# A nanobody against a DUF7684 domain-containing protein

Target, a DUF7684 domain-containing protein from Pseudomonadota: MKKIVLLSNKKYSAESEDFLLSLINQGCELICFVGLDCESWEEAMDELAIGDGSNPKYITTTSHPAESLDEVINMAKHMKTGGSNNINVIEV

Starting nanobody, numbered sequentially along the chain: QVQLQESGGGLVQAGGSLRLSCAASGTIDGFRLMGWYRQAPGKERELVAGIYRSGRPLYADSVKGRFTISRDNAKNTVYLQMNSLKPEDTAVYYCAVFQRRGRYRSSFKIYWGQGTQVTVSS

Predicted starting complex, target first:
Amino acid sequence: MKKIVLLSNKKYSAESEDFLLSLINQGCELICFVGLDCESWEEAMDELAIGDGSNPKYITTTSHPAESLDEVINMAKHMKTGGSNNINVIEV
Amino acid sequence: QVQLQESGGGLVQAGGSLRLSCAASGTIDGFRLMGWYRQAPGKERELVAGIYRSGRPLYADSVKGRFTISRDNAKNTVYLQMNSLKPEDTAVYYCAVFQRRGRYRSSFKIYWGQGTQVTVSS
Repeated sequence: MKKIVLLSNKKYSAESEDFLLSLINQGCELICFVGLDCESWEEAMDELAIGDGSNPKYITTTSHPAESLDEVINMAKHMKTGGSNNINVIEV
Repeated sequence: QVQLQESGGGLVQAGGSLRLSCAASGTIDGFRLMGWYRQAPGKERELVAGIYRSGRPLYADSVKGRFTISRDNAKNTVYLQMNSLKPEDTAVYYCAVFQRRGRYRSSFKIYWGQGTQVTVSS
């Protein structure tokens, strides 16, 4: 999954860390967070992508506290990635 | 452009303490991780301690409980308090700043300090 729009219905917590790591390991290049606490979700993803700095993953992250899911999906369609342009919408 | 000024290294006896500081000049608004790495002769550079923008610290297992990282936001300075030093802590210590660059936040620029020698004698 290269492009992800993640709709959050809950606050970010450390219990979601393994889920975000799985997205990184699947080759995420773009992830756009929308919904509840989306800025905290983005911050957590940024920290996981950089890790200890020895092998940072280059992932574009955005958060959209004032935009609709459809607006964010449309924005993601126009952002460039290195591979497939398929957008994967995930709700958590 | 970020410039890093390190200080605080030196020679110390085993069991002693040193405090490293790294002052960043220029704009670091996009930083995501700031901290120290070390390299002993013939070894690869390794993380010692870092602090994320959130304030959350991270430490190598070998230094947990002995080293403490902290940050002074007003001075754009990060500190490494190194206690209970051991001869195996001997290395060149490099400050690093990982700054997010680019319109889409998809890249990091890594700025490295010049390095400061820490030598722990037995």

All structures and changes in binding described here are computed, and none has been checked by measurement.

## CDR3 and the target's acidic helix

The binder's Arg100, in CDR3, forms a salt bridge with target Asp46 and a hydrogen bond to the backbone of target Ile59. Is R100K an upgrade over the starting design?

Prediction: Yes, an upgrade. Lys100 keeps the bridge to Asp46, adds one to target Glu42, and hydrogen-bonds to both backbone and side chain of target Thr61. Its compact charged tip probably fits better between helix and strand. This variant becomes the parent, which is replaced only when a variant improves on it.

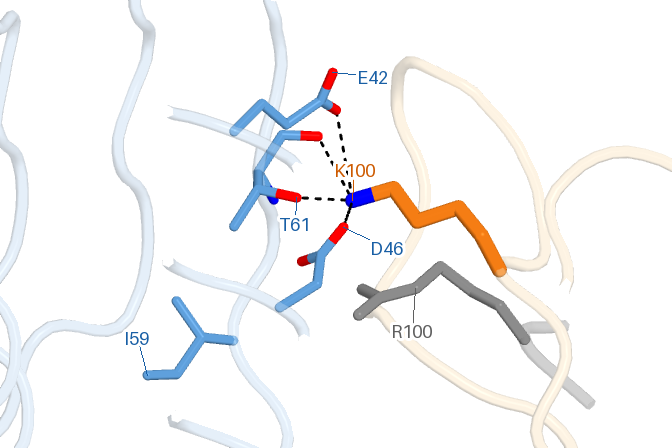
R100K beside target Glu42, Asp46, Ile59 and Thr61, with the old side chain gray, the new one orange and the target blue. The close-ups each come from a single predicted structure, whose polar contacts are dashed; only those that persist from model to model count as bonds in the text.

Binder Leu33 (CDR1), Phe98 and Phe108 (both CDR3) all rest on target Ile50, and Phe108 also meets target Asp46, Ala49 and Tyr58. What is the verdict on L33D with F98L and F108M: tighter, looser or the same?

Prediction: Much looser. No reliable binding arrangement emerges. Losing two rings and placing a negative charge near an acidic surface could each contribute. The parent stays.

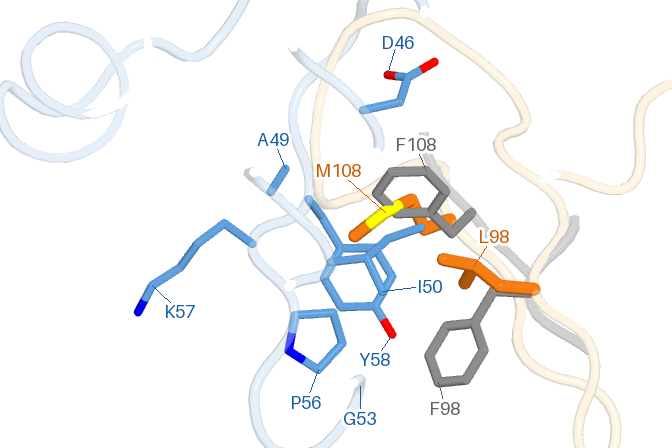
F108M and F98L, laid onto the parent's pose, near target Ile50, Pro56 and Tyr58.

In CDR2, binder Tyr52 lies against target Glu47 and hydrogen-bonds to the backbone of target Gly51, while binder Phe108 covers target Ala49, Ile50 and Tyr58. Can Y52K with F108R be regarded as beneficial?

Prediction: No, it is highly detrimental. The complex cannot be modelled with confidence. Although the target is acidic here, flexible cations are probably poor substitutes for rings that pack.

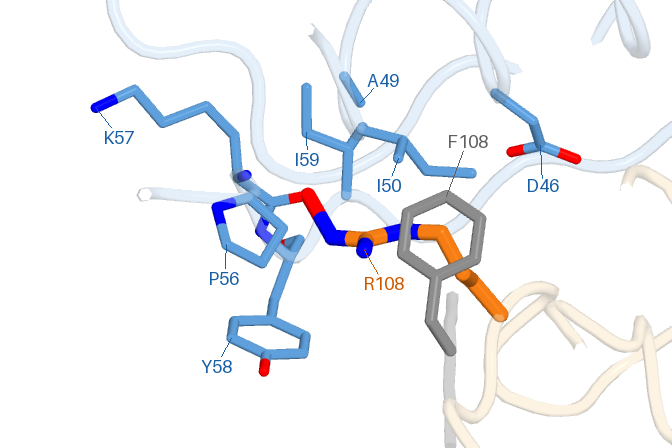
F108R among target Asp46, Ala49, Ile50 and Tyr58.

Binder Arg32, in CDR1, pairs with target Asp46 and leans on target Glu43 and Ile50. Binder Phe98 touches target Ile50 and Gly53. Does R32W with F98P leave binding unchanged?

Prediction: No, binding falls sharply, and the nanobody finds no convincing placement. Tryptophan cannot form the salt bridge and proline may distort the base of CDR3, so either edit could be responsible.

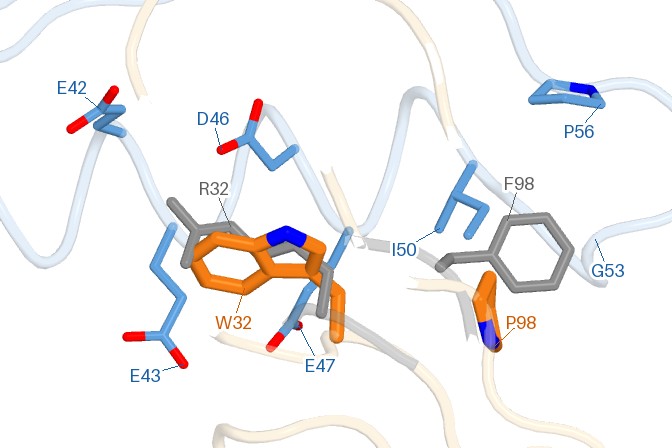
R32W and F98P near target Glu43, Asp46, Ile50 and Gly53.

## CDR2 and CDR3, from helix to strand

Binder Tyr52 contacts target Glu47 and Gly51, and binder Tyr104, in CDR3, lies on target Thr62, Met75 and Met79. Is it correct that Y52F with Y104Q outperforms the parent?

Prediction: No, it underperforms. Phe52 packs against target Glu47 and Ile50 but lacks the hydroxyl for the Gly51 hydrogen bond. Gln104 only grazes target Thr60, leaving the methionine patch. Both losses are plausible causes.

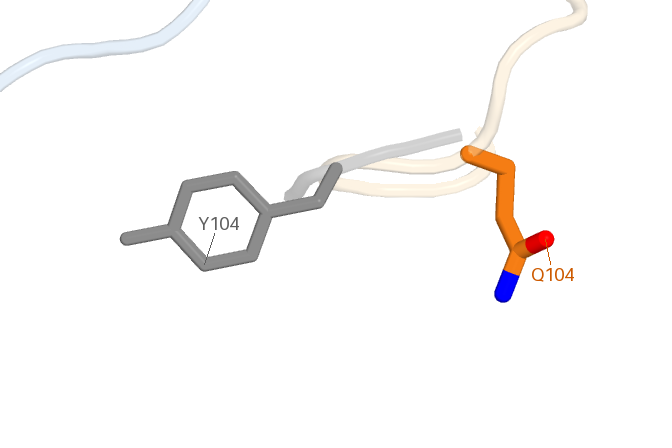
Y104Q, with the parent laid onto the new pose and no target residue near enough to draw.

Binder Phe98 sits against target Ile50 and Gly53. If you are considering ordering F98N, should you expect better or worse binding than the parent's?

Prediction: Worse. Asn98 still reaches Ile50 but loses Gly53, and binder Phe108 slips off target Tyr58. A small amide probably covers this nonpolar spot less well than a ring.

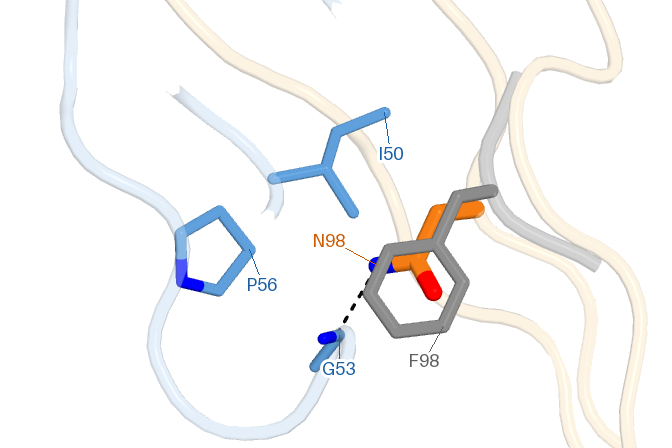
F98N beside target Ile50, Gly53 and Pro56.

Binder Lys100 links target Glu42, Asp46 and Thr61. Is K100S an upgrade?

Prediction: No, a downgrade. Ser100 makes no lasting contact with the target, presumably because it lacks both reach and charge. Binder Ser54 and Arg56 regain bonds to target Glu47, but these evidently do not compensate.

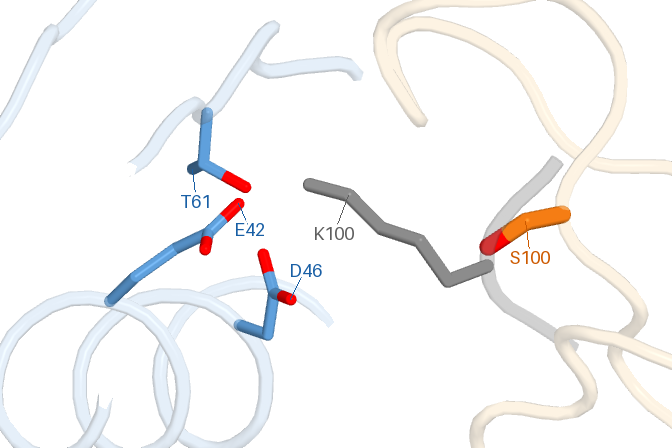
K100S with target Glu42, Asp46 and Thr61.

In the parent's CDR3, Arg105 only brushes target Thr60, and Ile110 skims target Pro56 and Tyr58. Is binding tighter, looser or the same with R105Y and I110R?

Prediction: Much tighter. Tyr105 settles on target Met79 as binder Tyr104 leaves it, while Arg110 stays peripheral. Binder Phe108 gains target Pro56 and Lys57, and binder Ser107 gains target Tyr58. Better seating of the whole loop may explain the gain, which cannot be assigned to either edit. Both carry forward into the new parent.

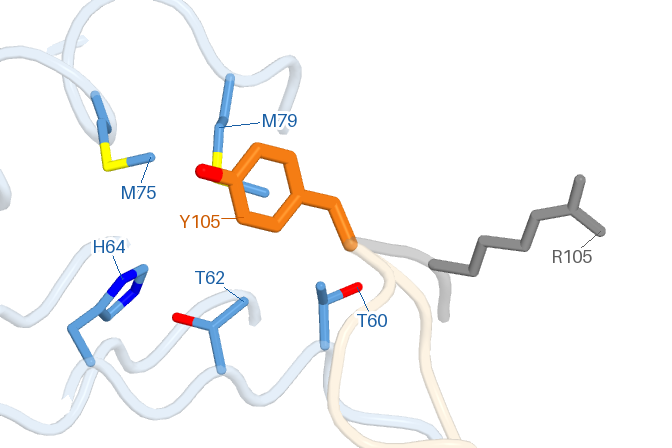
R105Y near target Thr62, His64, Met75 and Met79.

Binder Arg53, in CDR2, pairs with target Glu43. In CDR3, Arg103 has no stable contact and Tyr104 now just grazes target Thr62. Are R53S, R103G and Y104R beneficial together?

Prediction: Yes, they are beneficial. Ser53 hydrogen-bonds to target Glu43 and Glu47, and binder Arg32 picks up the salt bridge to Glu43. Gly103 and Arg104 contribute little direct contact, but binder Tyr105 gains target His64. The short serine may leave Arg32 more room, though no edit is isolated. All three join the parent.

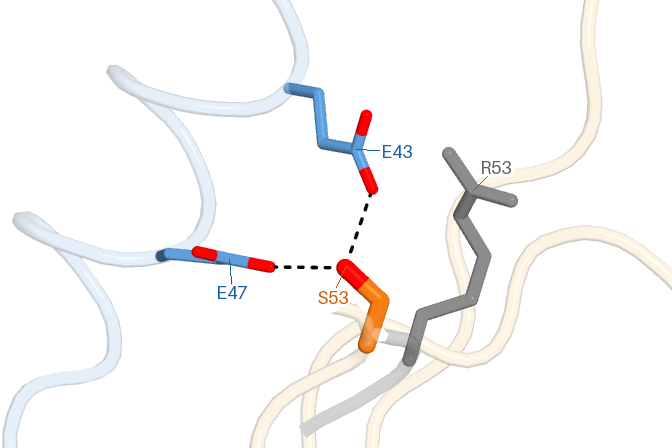
R53S beside target Glu43 and Glu47.

## The target loop from Gly51 to Ile59

Binder Phe108 now spans target Ala49, Ile50, Pro56, Lys57 and Tyr58, and binder Tyr52 still bonds to target Gly51. Does Y52F with F108V leave binding unchanged?

Prediction: No, binding drops steeply. Val108 touches only target Asp46 and Ile50, and Phe52 again packs without the hydrogen bond. Valine seems too short to reach the target loop, although the missing hydroxyl may share the blame.

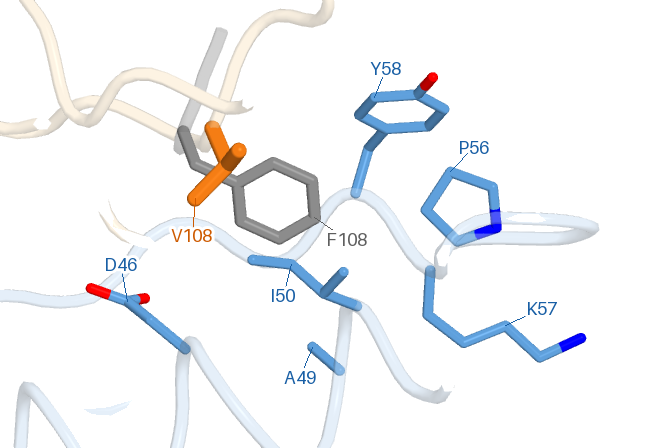
F108V among target Asp46, Ile50, Pro56 and Tyr58.

Binder Tyr52 holds target Glu47 and Gly51, while binder Ser107, in CDR3, nestles against target Tyr58 and Ile59. Is it fair to say that Y52P with S107D outperforms the parent?

Prediction: No, it falls far short, with no trustworthy model of the complex. Proline removes the ring and hydroxyl and may bend CDR2. Aspartate brings a charge into a close-packed spot, which could also be costly.

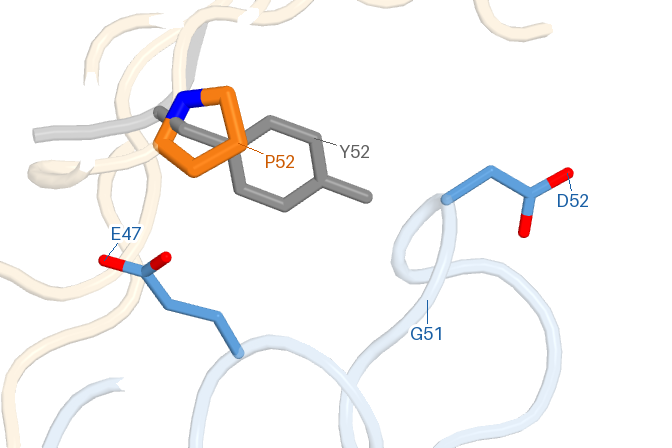
Y52P beside target Glu47, Gly51 and Asp52.

Binder Tyr105 covers target Thr62, His64, Met75 and Met79, and binder Phe108 lies between target Ile50 and the loop. Would you expect Y105G with F108L to bind better or worse?

Prediction: Far worse. Gly105 scarcely meets the target, and Leu108 keeps only Ile50. Binder Ser106 also loses its backbone hydrogen bond with target Thr61. Shrinking both rings probably loosens the CDR3 segment between them.

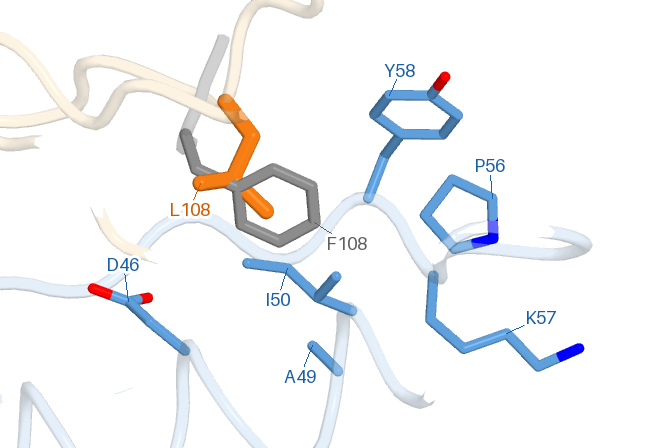
F108L near target Ala49, Ile50, Pro56 and Tyr58.

Binder Ser107 is tucked against target Tyr58 and Ile59. Is S107G an upgrade?

Prediction: No, a large downgrade. Gly107 makes only glancing contact with Ile59, and binder Tyr105 lets go of target Thr62 and His64. Beyond removing a small packing surface, glycine may make CDR3 too flexible to hold its neighbours in place.

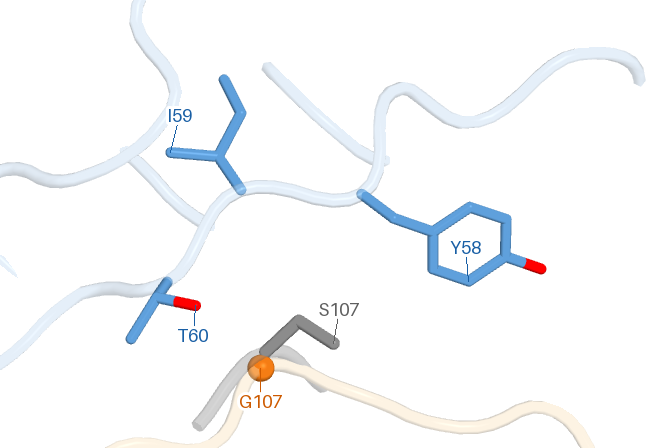
S107G beside target Tyr58, Ile59 and Thr60.

Binder Leu58, in CDR2, rests on target Asp52. Binder Lys100 pairs with target Glu42, packs against Asp46 and bonds to Thr61. What is the verdict on L58N with K100N?

Prediction: Much looser. No dependable bound structure is found. Asparagine lacks lysine's length and charge, consistent with the K100S result, but the lost leucine packing may add to the damage.

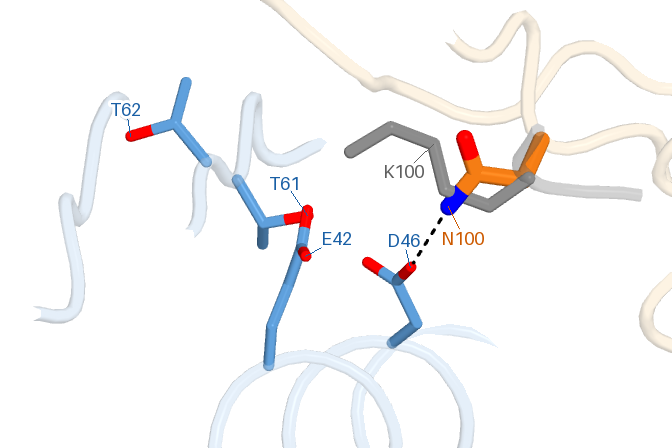
K100N with target Glu42, Asp46, Thr61 and Thr62.

## CDR3 packing and the contacts around Ile50

Binder Lys100 ties target Glu42 to Thr61, Tyr105 covers the target's methionine patch, and Phe108 reaches from target Ala49 to Tyr58. Is combining K100R, Y105F and F108G beneficial?

Prediction: No, it is strongly detrimental, and the nanobody's position becomes uncertain. Returning to arginine undoes an earlier gain, Phe105 lacks a hydroxyl, and Gly108 has no side chain to pack. Their shares cannot be separated.

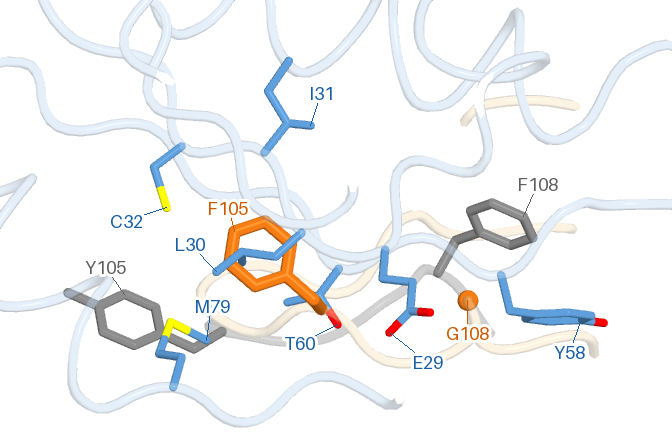
Y105F and F108G, laid onto the parent's pose, near target Tyr58, Thr60 and Met79.

Binder Phe98 touches target Ile50, Gly53 and Pro56, and binder Tyr105 touches target Thr62, His64, Met75 and Met79. Does F98I with Y105F leave binding unchanged?

Prediction: No, binding goes down a long way. Ile98 loses Pro56, Phe105 retains only Met79, and binder Arg32 parts from target Glu43. Both edits look conservative, yet ring shape at 98, the hydroxyl at 105, or both appear to matter.

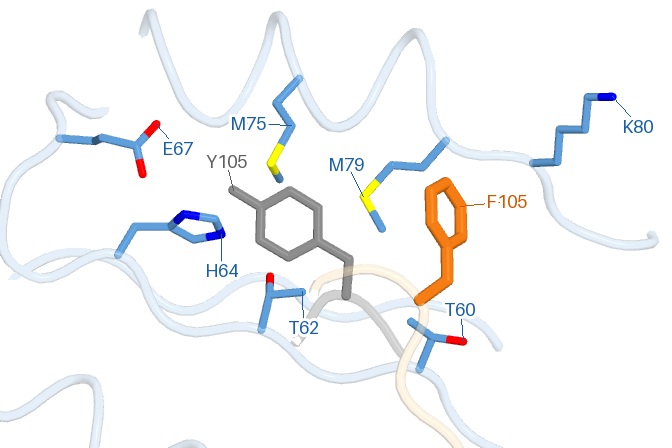
Y105F near target Thr62, His64, Met75 and Met79.

Binder Phe108 contacts target Ala49, Ile50, Pro56, Lys57 and Tyr58. Is it correct that F108L alone outperforms the parent?

Prediction: No, it underperforms by a wide margin. Leu108 holds only Ile50 and Tyr58, and binder Ser107 loses its packing on target Tyr58 and Ile59. Hydrophobicity alone seems insufficient, and the site apparently needs a broad, flat ring.

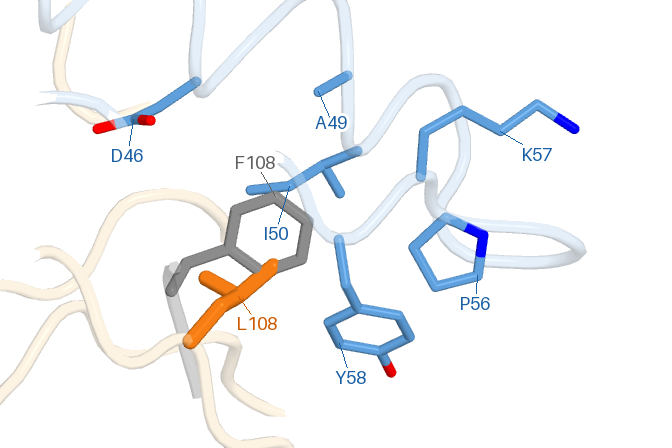
F108L among target Ala49, Ile50, Pro56, Lys57 and Tyr58.

Binder Arg32 pairs with target Glu43 and Asp46, Lys100 with target Glu42, and Tyr105 packs around target Met79. Should an order of R32Y with K100S and Y105W give a better or worse binder?

Prediction: Far worse. The nanobody shifts on the target, leaving Tyr32 and Ser100 just brushing target Ile50, and Trp105 just brushing target Thr60. Removing both positive charges probably releases the acidic helix, and tryptophan may also fit poorly.

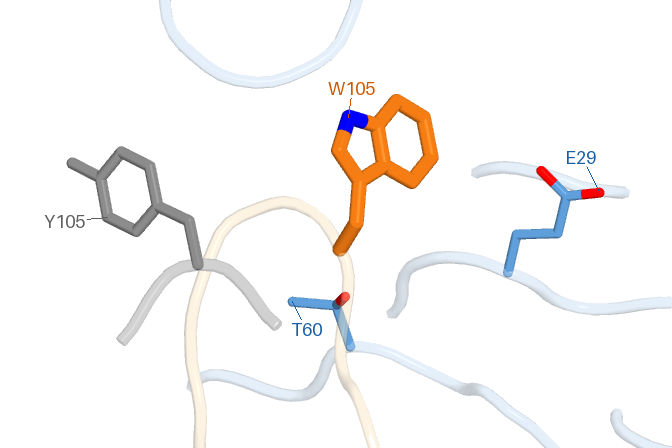
Y105W near target Glu29 and Thr60, with the parent laid onto the new pose.

Binder Leu33 rests on target Ile50, which binder Phe108 also covers along with target Ala49, Pro56, Lys57 and Tyr58. Is L33M with F108L an upgrade?

Prediction: No, a major downgrade. Met33 keeps the Ile50 contact, while Leu108 again reaches only Ile50 and Tyr58. F108L alone is already very costly, so this says little about methionine except that it offers no rescue.

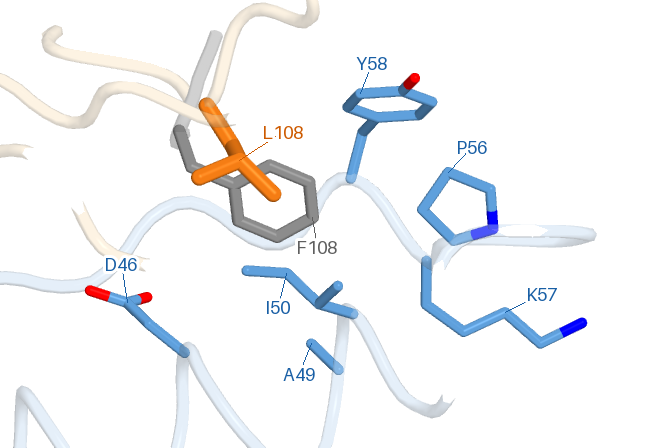
F108L beside target Ile50, Pro56 and Tyr58.

## What this target wants from a binder

The best design carries R53S, R100K, R103G, Y104R, R105Y and I110R. It is predicted to bind far better than the start, with a confidently modelled interface.

Final sequence: QVQLQESGGGLVQAGGSLRLSCAASGTIDGFRLMGWYRQAPGKERELVAGIYSSGRPLYADSVKGRFTISRDNAKNTVYLQMNSLKPEDTAVYYCAVFQKRGGRYSSFKRYWGQGTQVTVSS

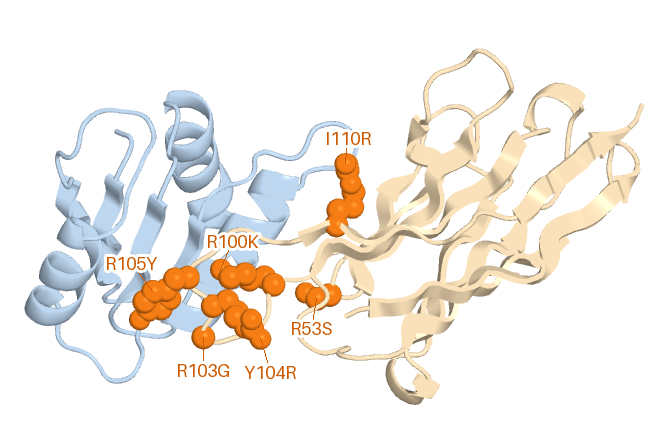
The whole final complex, with the target pale blue, the binder pale orange and side chains that differ from the start as orange spheres.

The predictions favor positive charge placed precisely against the target's acidic helix. Lysine at binder position 100 does better than arginine or serine, reaching target Glu42 and Thr61. Binder Arg32 pairs with target Glu43 and Asp46, while Ser53 supplies hydrogen bonds to Glu43 and Glu47.

They also favor phenylalanine at binder positions 98 and 108, covering target Ile50 and the following loop, and serine at 107 against target Tyr58 and Ile59. Single edits support all three choices. Binder Tyr105 on the target's His64, Met75 and Met79 patch and binder Tyr52 at target Gly51 look worth keeping, as do Arg32, Leu33 and Leu58, but these are changed only in combinations.

The modelled results argue against shrinking the rings, even to leucine at 108, putting glycine at 107, or removing the charge at 100. With less certainty, they also discourage prolines and new charges at packing positions.